Editing a minibinder against a bacterial DUF2442 protein

The surface that this binder covers lies on a bacterial DUF2442 domain-containing protein. It is built largely from loops, with a patch of aromatic and aliphatic side chains and several acidic and polar residues nearby. The binder is a helical miniprotein of 89 residues.

Target sequence: MTNKVISITAAEDLGDLRLRLTFSDGVIQEVNFRSFLQHSNHPEIRAFIDAKKFATFALKDGDLMWGDFELCFPIMDLYQNNINHSPVLSVAA

Starting binder sequence: SPAETAFLVGMALKKQIAKEGAKNVGGIIDVLERMLEKEKDEDRKSMISVFILVLQGKEEVLDIFPPQEKEKIKIHIQDILNMVPRRNQ

Predicted starting complex, target first:
């Protein structure tokens, strides 16, 4: 149990593409998804800017996901509040 | 970017593992090999191969990436490893 995997135990919709996440060790993060979603080159990911689609988030087996794995993030990125990867110069596909 | 490609490969892998099941690292590798056979995008093919190599213990393949990209790739791979029921109760 000392090297137990961190999982997400609660997710609260704060509005404005923000979630408050509670992790299995008691850590709480308020993660803002707007920048990640707005800067994605993938329309299927950008679609989650829509409030109705964003509200479909769910916790499954301690993991945060939207739809049927249409959008999900590594738990460690959420835990460290570091989901943005924005060397903008490298996003051309 | 490698980090963005790893994000996409990681999501696809999670979906396939949820559908097919994987009992251990070998099962994850089996899923990745099937994904590789079907994948047409060269960047994604390369990243799938990187995932396989790291899972086989050849983490030095990551040394070709800048440190920031390497860390993101490692985070995605570890996230996948945490998804399977392995040695834990």
């Amino acid at each position: 149990m000392t090297n137990k995997v961190i999982s997400i135990t609660a997710a609260e919709d704060l509005g404005d593409l923000r979630l408050r996440l509670t992790f299995s060790d008691g850590v709480i993060q308020e993660v803002n998804f707007r920048s990640f979603l707005q800067h994605s080159n993938h329309p299927e990911i950008r679609a989650f800017i829509d409030a109705k689609k964003f509200a479909t988030f769910a916790l499954k087996d301690g993991d945060l996901m939207w739809g049927d794995f249409e959008l999900c993030f590594p738990i460690m990125d959420l835990y460290q509040n570091n989901i943005n990867h924005s060397p903008v110069l490298s996003v051309a596909a | 970017s490698p980090a963005e490609t790893a994000f996409l490969v990681g999501m696809a892998l999670k979906k396939q593992i949820a559908k097919e099941g994987a009992k251990n690292v070998g099962g994850i590798i089996d899923v990745l090999e099937r994904m590789l056979e079907k994948e047409k995008d060269e960047d994604r093919k390369s990243m799938i191969s990187v995932f396989i190599l790291v899972l086989q213990g050849k983490e030095e393949v990551l040394d070709i990436f800048p440190p920031q990209e390497k860390e993101k790739i490692k985070i995605h791979i570890q996230d996948i490893l945490n998804m399977v029921p392995r040695r834990n109760q």

At the start, binder helix 1 sets Phe7 and Met11 against the hydrophobic patch around target Ile45, Leu71 and Cys72, while its Lys14, Lys15 and Ala18 meet target Phe69. Binder helix 5 rests Ile75, His76 and Asp79 against target Pro74. Each candidate edits the running best, initially this starting design, and is compared with it. All structures and outcomes here come from computed models of the interface, not from measurement.

Consider Met11Gln. Relative to the running best, predicted affinity is neither raised nor lowered, and the edit is not kept. Methionine touches target Ile45, Leu71 and Cys72. Glutamine gives up Ile45 but hydrogen bonds to the backbone of target Glu70 and Cys72, and binder Lys15 gains a salt bridge to target Asp68. The polar gains may offset the lost hydrophobic contact.

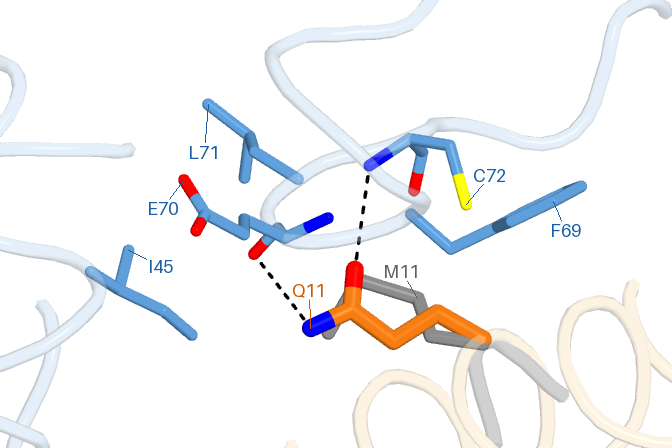
Met11Gln near target Ile45, Leu71 and Cys72, with the old side chain gray, the new one orange and target residues blue. Here and below, any dashes link polar atoms that lie close in one sampled model; the text counts only contacts that most of the models share.

With Leu8Ser + Lys14Arg, the binder is predicted to rank far below the running best. Leucine leans on target His42, whereas the small, polar serine finds no lasting partner. Arginine preserves the lysine's salt bridge to target Asp63 and its contact with Phe69, and also reaches Cys72. The missing leucine is the visible loss, but either edit could be responsible.

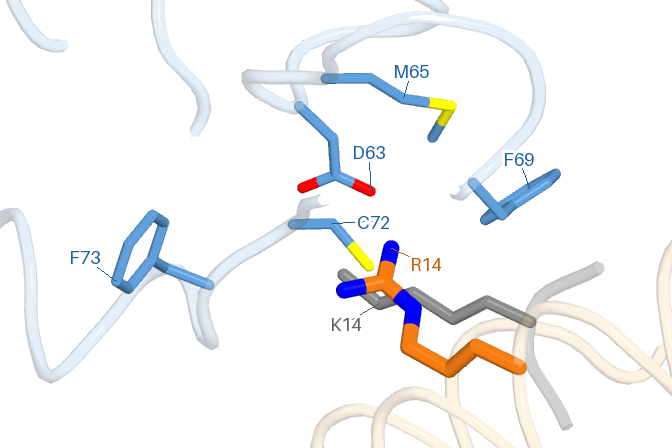
Lys14Arg beside target Asp63, Phe69 and Cys72.

Modeling suggests that, upon Phe7Leu + Met11Asn, the binder loses affinity. The phenylalanine ring sits among target Phe36, Ile45, Leu71, Cys72 and Phe73, of which leucine reaches only Phe36. Asparagine at binder position 11 retains only target Cys72. New polar links, from binder Glu4 to target Ser40 and binder Lys15 to target Asp68, apparently cannot repay the thinner hydrophobic packing.

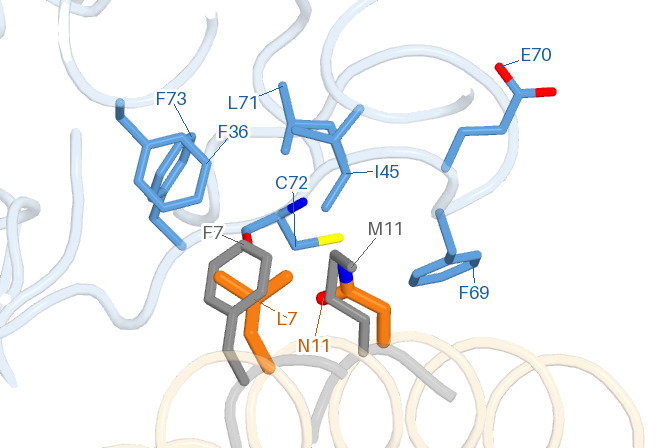
Phe7Leu + Met11Asn with target Phe36, Ile45, Leu71, Cys72 and Phe73.

Consider Ala3Ser + Ile75Val. Predicted affinity is raised, and this candidate becomes the running best, carrying both edits forward. Serine adds a hydroxyl near the start of helix 1 and touches target His85, as alanine does. Valine, one carbon smaller than isoleucine, keeps helix 5 against target Pro74. These unchanged partners do not explain the gain, and neither edit can take the credit alone.

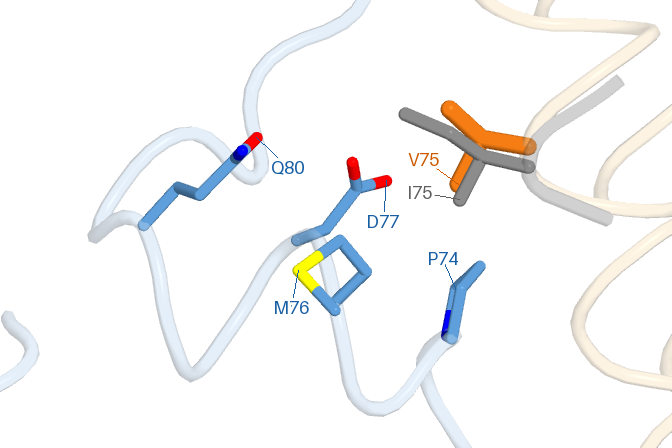
Ile75Val near target Pro74, Met76 and Asp77.

With Glu4Gln + Lys14Val, the binder is expected to rank below the running best. Binder Glu4 hydrogen bonds to target Asn41 and touches His85, while binder Lys14 pairs with target Asp63 and lies along Phe69. Neither replacement holds a stable contact, and the binder adopts a different pose. Losing these polar anchors together may be what lets it shift.

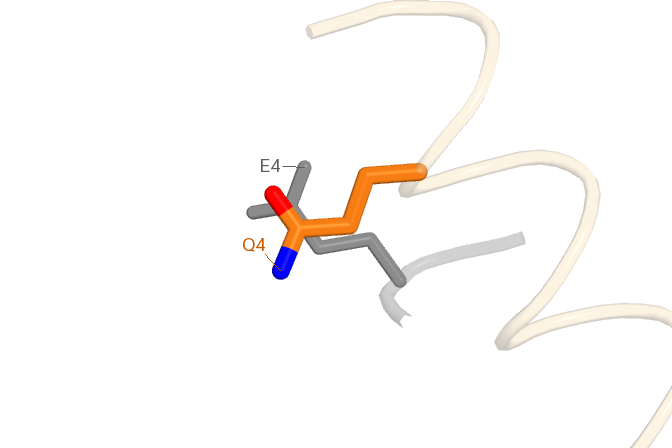
Glu4Gln with the old binder laid onto the new pose, where no target residue is near enough to draw.

Modeling suggests that, upon Ser46Phe + Val75Ile, the binder retains its affinity, and neither edit is kept. Binder position 46, on helix 3, has no regular partner on the target with either side chain. Restored isoleucine meets target Pro74 just as valine does. This hints that Ala3Ser matters more in the earlier gain, although the accompanying phenylalanine prevents a clean test.

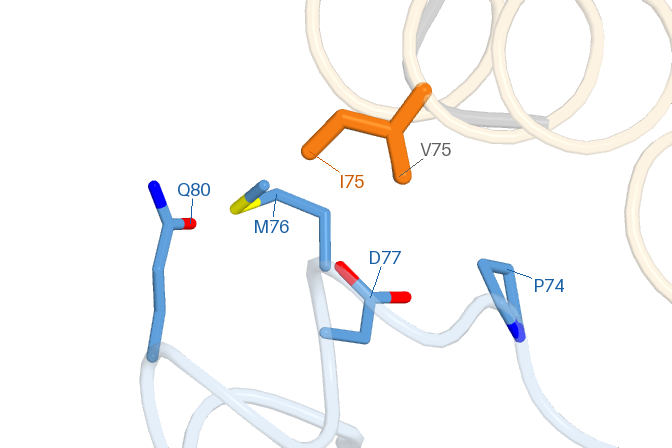
Val75Ile beside target Pro74, Met76 and Asp77.

Consider Glu4Met + Arg44His. Computed affinity is essentially unchanged, so the running best stands. Methionine trades the glutamate's hydrogen bond to target Asn41 for contact with His42. On helix 3, arginine only grazes target His42, and histidine makes no lasting contact. Binder Lys72 also leaves target Asp77 for His85, so several small changes may cancel.

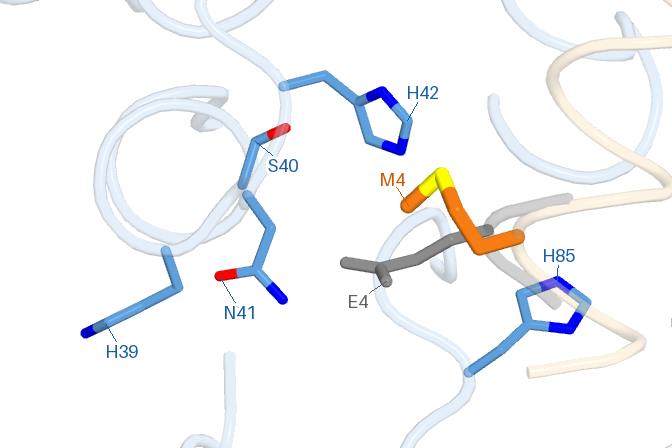
Glu4Met near target Asn41, His42 and His85.

With Lys15Arg, the binder is predicted to rank alongside the running best, and lysine stays. Both side chains lie against target Phe69, but arginine lacks the salt bridge to Asp68. Target His85 meanwhile exchanges its helix 1 partners for binder Lys72. The tie suggests that this salt bridge is dispensable, at least while a long, positive side chain remains.

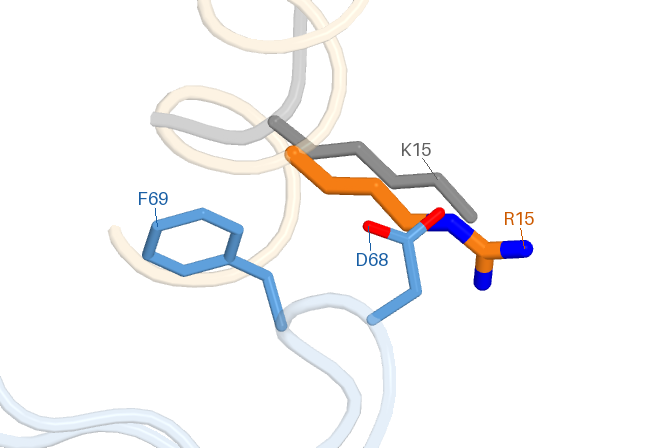
Lys15Arg with target Asp68 and Phe69.

Modeling suggests that, upon Glu4Leu + Lys14Arg, the binder loses a great deal of affinity. Leucine cannot make the glutamate's hydrogen bond and only brushes target Asn41, His42 and Ile45. Arginine again bridges to target Asp63 and touches Phe69 and Cys72. Both candidates containing Lys14Arg fare very poorly, which casts suspicion on it, but it is never tested alone and its contacts show no defect.

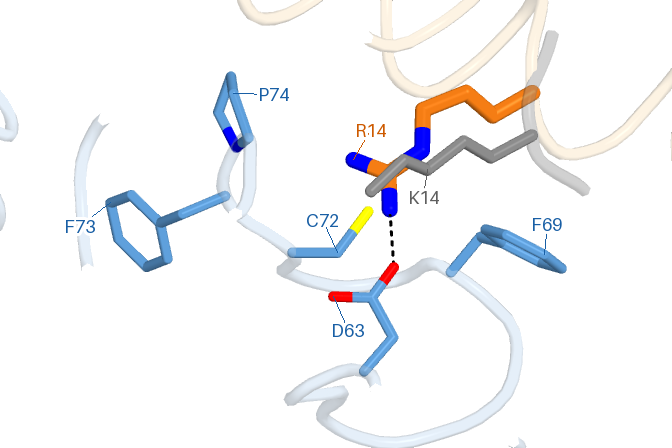
Lys14Arg among target Asp63, Phe69, Cys72 and Phe73.

Consider Phe7Leu + Glu69Ala. Relative to the running best, predicted affinity is lowered. Leucine once more keeps only target Phe36 from the ring's broad set of neighbors. Binder Glu69, on helix 5, merely skims target Ser86 and Leu89, and alanine loses that marginal contact. The poorly filled hydrophobic patch seems the likelier cause.

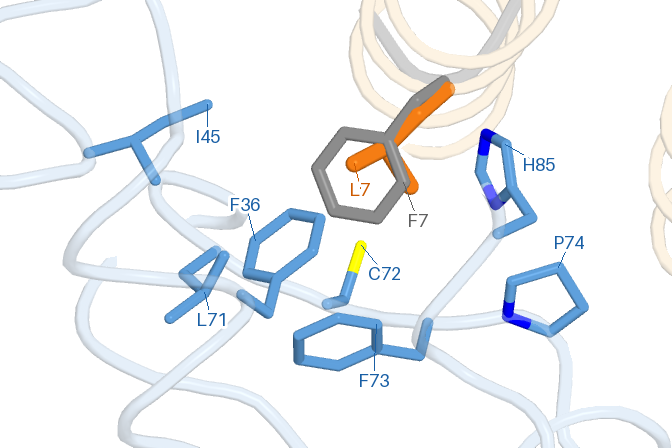
Phe7Leu facing target Phe36, Ile45, Leu71 and Phe73.

With Glu4Gln alone, the binder is expected to rank below the running best. Glutamine has nearly the shape of glutamate but no charge. It loses the hydrogen bond to target Asn41 and the contact with His85, making only glancing contact with Ser40 and Asn41. Binder Lys72 also loses its salt bridge to target Asp77. The Glu4Met candidate tolerates these same losses, so they are not a full explanation.

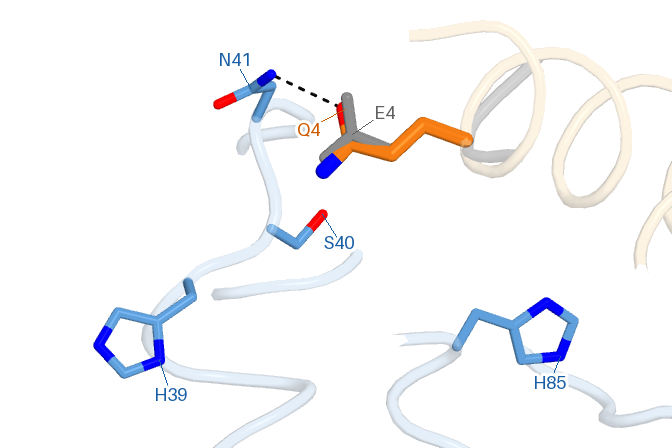
Glu4Gln near target Ser40, Asn41 and His85.

Modeling suggests that, upon Phe7Met, the binder loses affinity. Methionine reaches target Phe36 and Phe73 but not Ile45, Leu71, Cys72 or His85. This single edit isolates binder position 7 and implies that hydrophobicity is not enough there. A slim, flexible chain probably cannot cover the surface that a flat ring does.

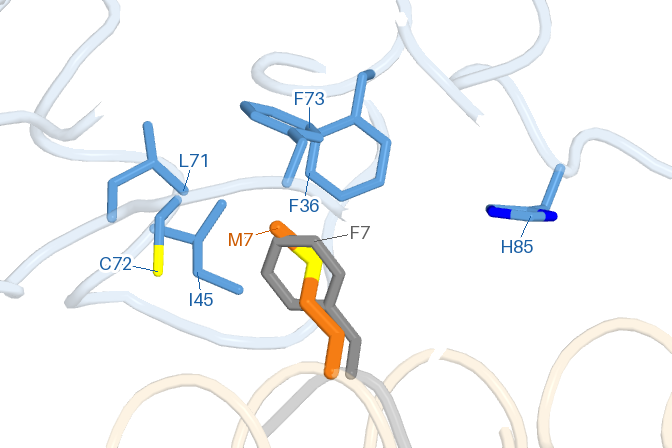
Phe7Met among target Phe36, Ile45, Leu71 and Phe73.

Consider Gln68Phe + Asp79Phe, both on helix 5. Modeled affinity is lowered. Binder Phe68 lies against target His85, Ser86 and Pro87, where glutamine hardly reaches Ser86. Binder Phe79 removes a negative charge near target Asp63 and touches that residue, Cys72, Phe73 and Pro74, but forfeits the aspartate's hydrogen bond to the backbone of target Ile75. That bond may be worth more than the added packing, though either ring could be at fault.

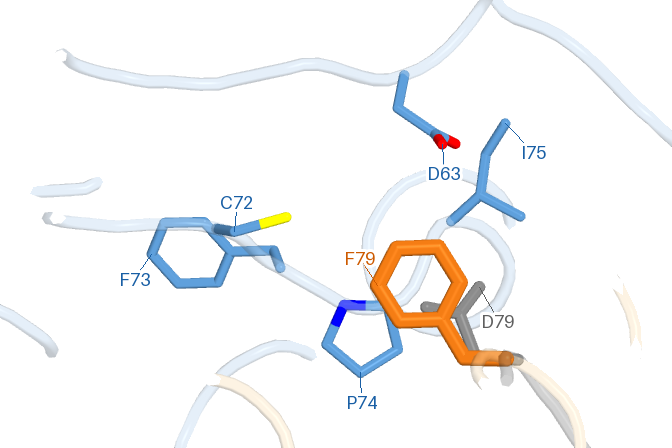
Asp79Phe beside target Asp63, Pro74 and Ile75.

With Phe7Trp, the binder is predicted to rank below the running best. The indole donates a hydrogen bond to the backbone of target Cys72, yet of the phenylalanine's packing partners it retains only target Phe36. Taken with leucine and methionine, this suggests that the site selects for shape, and that a larger ring does not seat as well.

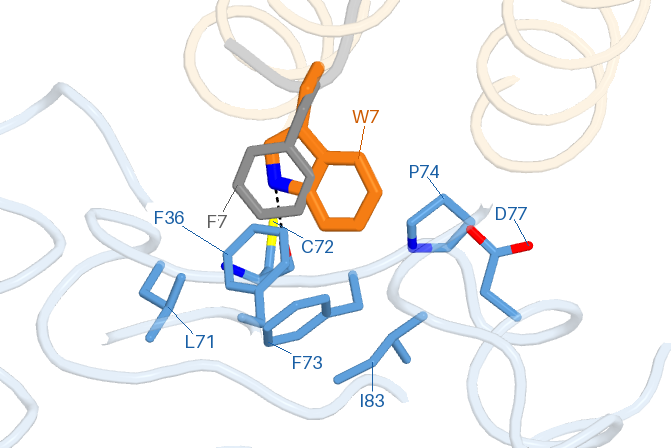
Phe7Trp with target Phe36, Leu71, Cys72 and Phe73.

Modeling suggests that, upon Met11Ile, the binder retains its affinity, and methionine stays. Isoleucine keeps target Leu71 and Cys72 and adds Phe69, while binder Leu8 gains contact with target Ile45. Since glutamine is also tolerated, this position seems to accept varied side chains that reach both target Leu71 and Cys72.

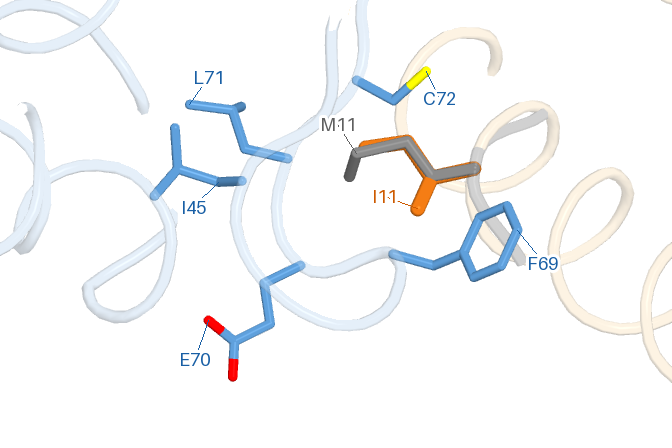
Met11Ile near target Phe69, Leu71 and Cys72.

Consider Lys15Ser + Asp79Ser. Predicted affinity is sharply lowered. In the running best, binder Lys15 pairs with target Asp68 and touches Phe69, while binder Asp79 meets target Pro74 and bonds to the backbone of Ile75. The edited binder cannot be placed reliably, so its contacts are unknown. Shortening side chains on both contact helices may remove too much support at once.

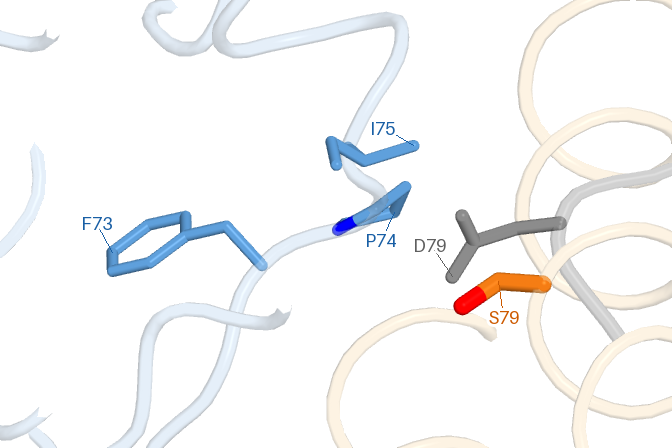
Asp79Ser with target Phe73, Pro74 and Ile75.

With Glu4Asn, the binder is expected to rank alongside the running best, and glutamate is kept. The shorter amide only grazes target Asn41, without the hydrogen bond or the contact with His85. That bond therefore appears not to be essential. The contacts do not explain why asparagine is tolerated when glutamine is not.

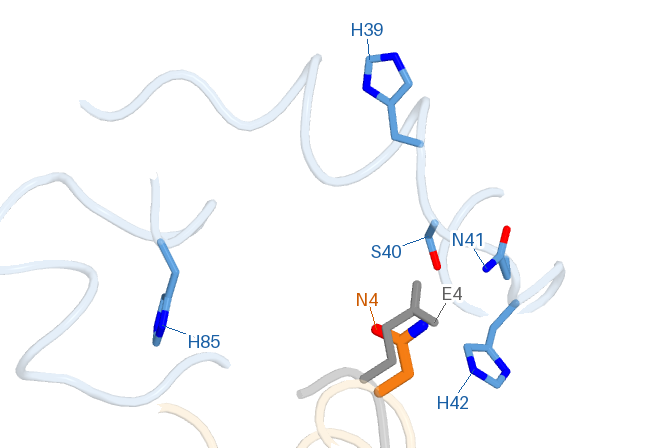
Glu4Asn beside target Ser40, Asn41 and His42.

Modeling suggests that, upon Met83Phe, the binder gains a great deal of affinity, and this candidate becomes the running best. Methionine, late in helix 5, has no settled contact with the target, whereas phenylalanine lies against target Asp63 and Phe69. Binder Arg86 also gains a hydrogen bond to the backbone of target Ile6. The rigid ring probably extends the interface by giving target Phe69 an aromatic partner, and may steady the end of the helix.

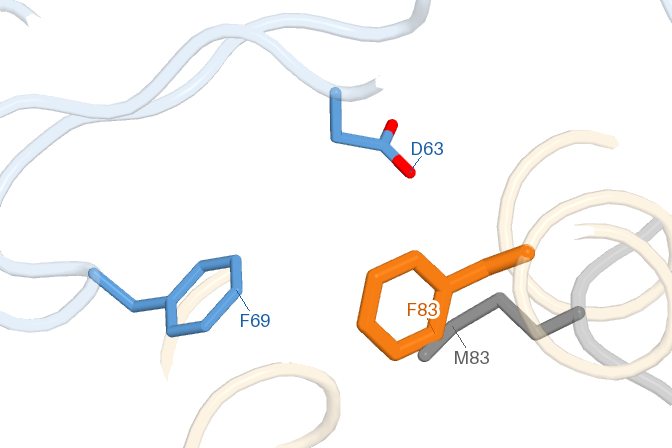
Met83Phe with target Asp63 and Phe69.

The best design overall carries Ala3Ser + Ile75Val + Met83Phe. It is predicted to bind far better than the start, and its interface is modeled with confidence.

Final binder sequence: SPSETAFLVGMALKKQIAKEGAKNVGGIIDVLERMLEKEKDEDRKSMISVFILVLQGKEEVLDIFPPQEKEKIKVHIQDILNFVPRRNQ

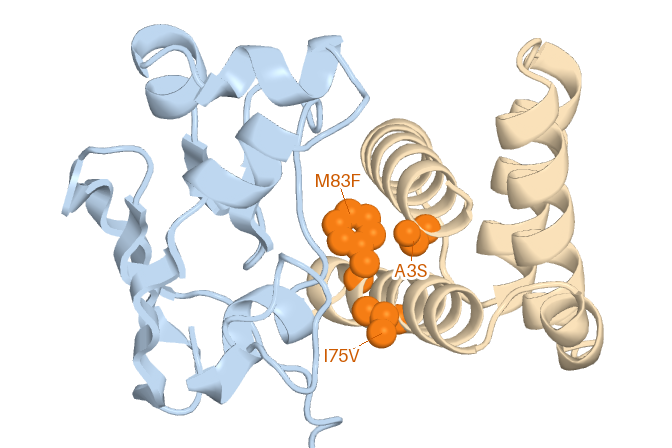
The final complex, with the target pale blue, the binder pale orange and the side chains that differ from the start as orange spheres.

The predictions favor a binder that grips this target with helices 1 and 5. The clearest preferences are for phenylalanine at binder position 7, among target Phe36, Ile45, Leu71 and Phe73, and at binder position 83, against target Phe69 and Asp63. Binder position 11 accepts methionine, isoleucine or glutamine, and position 4 glutamate or asparagine. In the final model, binder Arg44, Arg86 and Arg87 also pair with target Glu44, Asp63 and Asp61, respectively, although no candidate isolates their worth.

Paired edits give weaker support for keeping the binder's hydrophobic Leu8, its long, positive Lys14 and Lys15, its hydrogen-bonding Asp79, and Ser3 together with valine or isoleucine at position 75. The predictions disfavor leucine, methionine or tryptophan at binder position 7, glutamine at position 4, shortening positions 15 and 79 together and, less certainly, arginine at position 14. They reward added aromatic bulk at position 83, where it replaces no existing contact and reaches the target, but not at positions 68 and 79 together.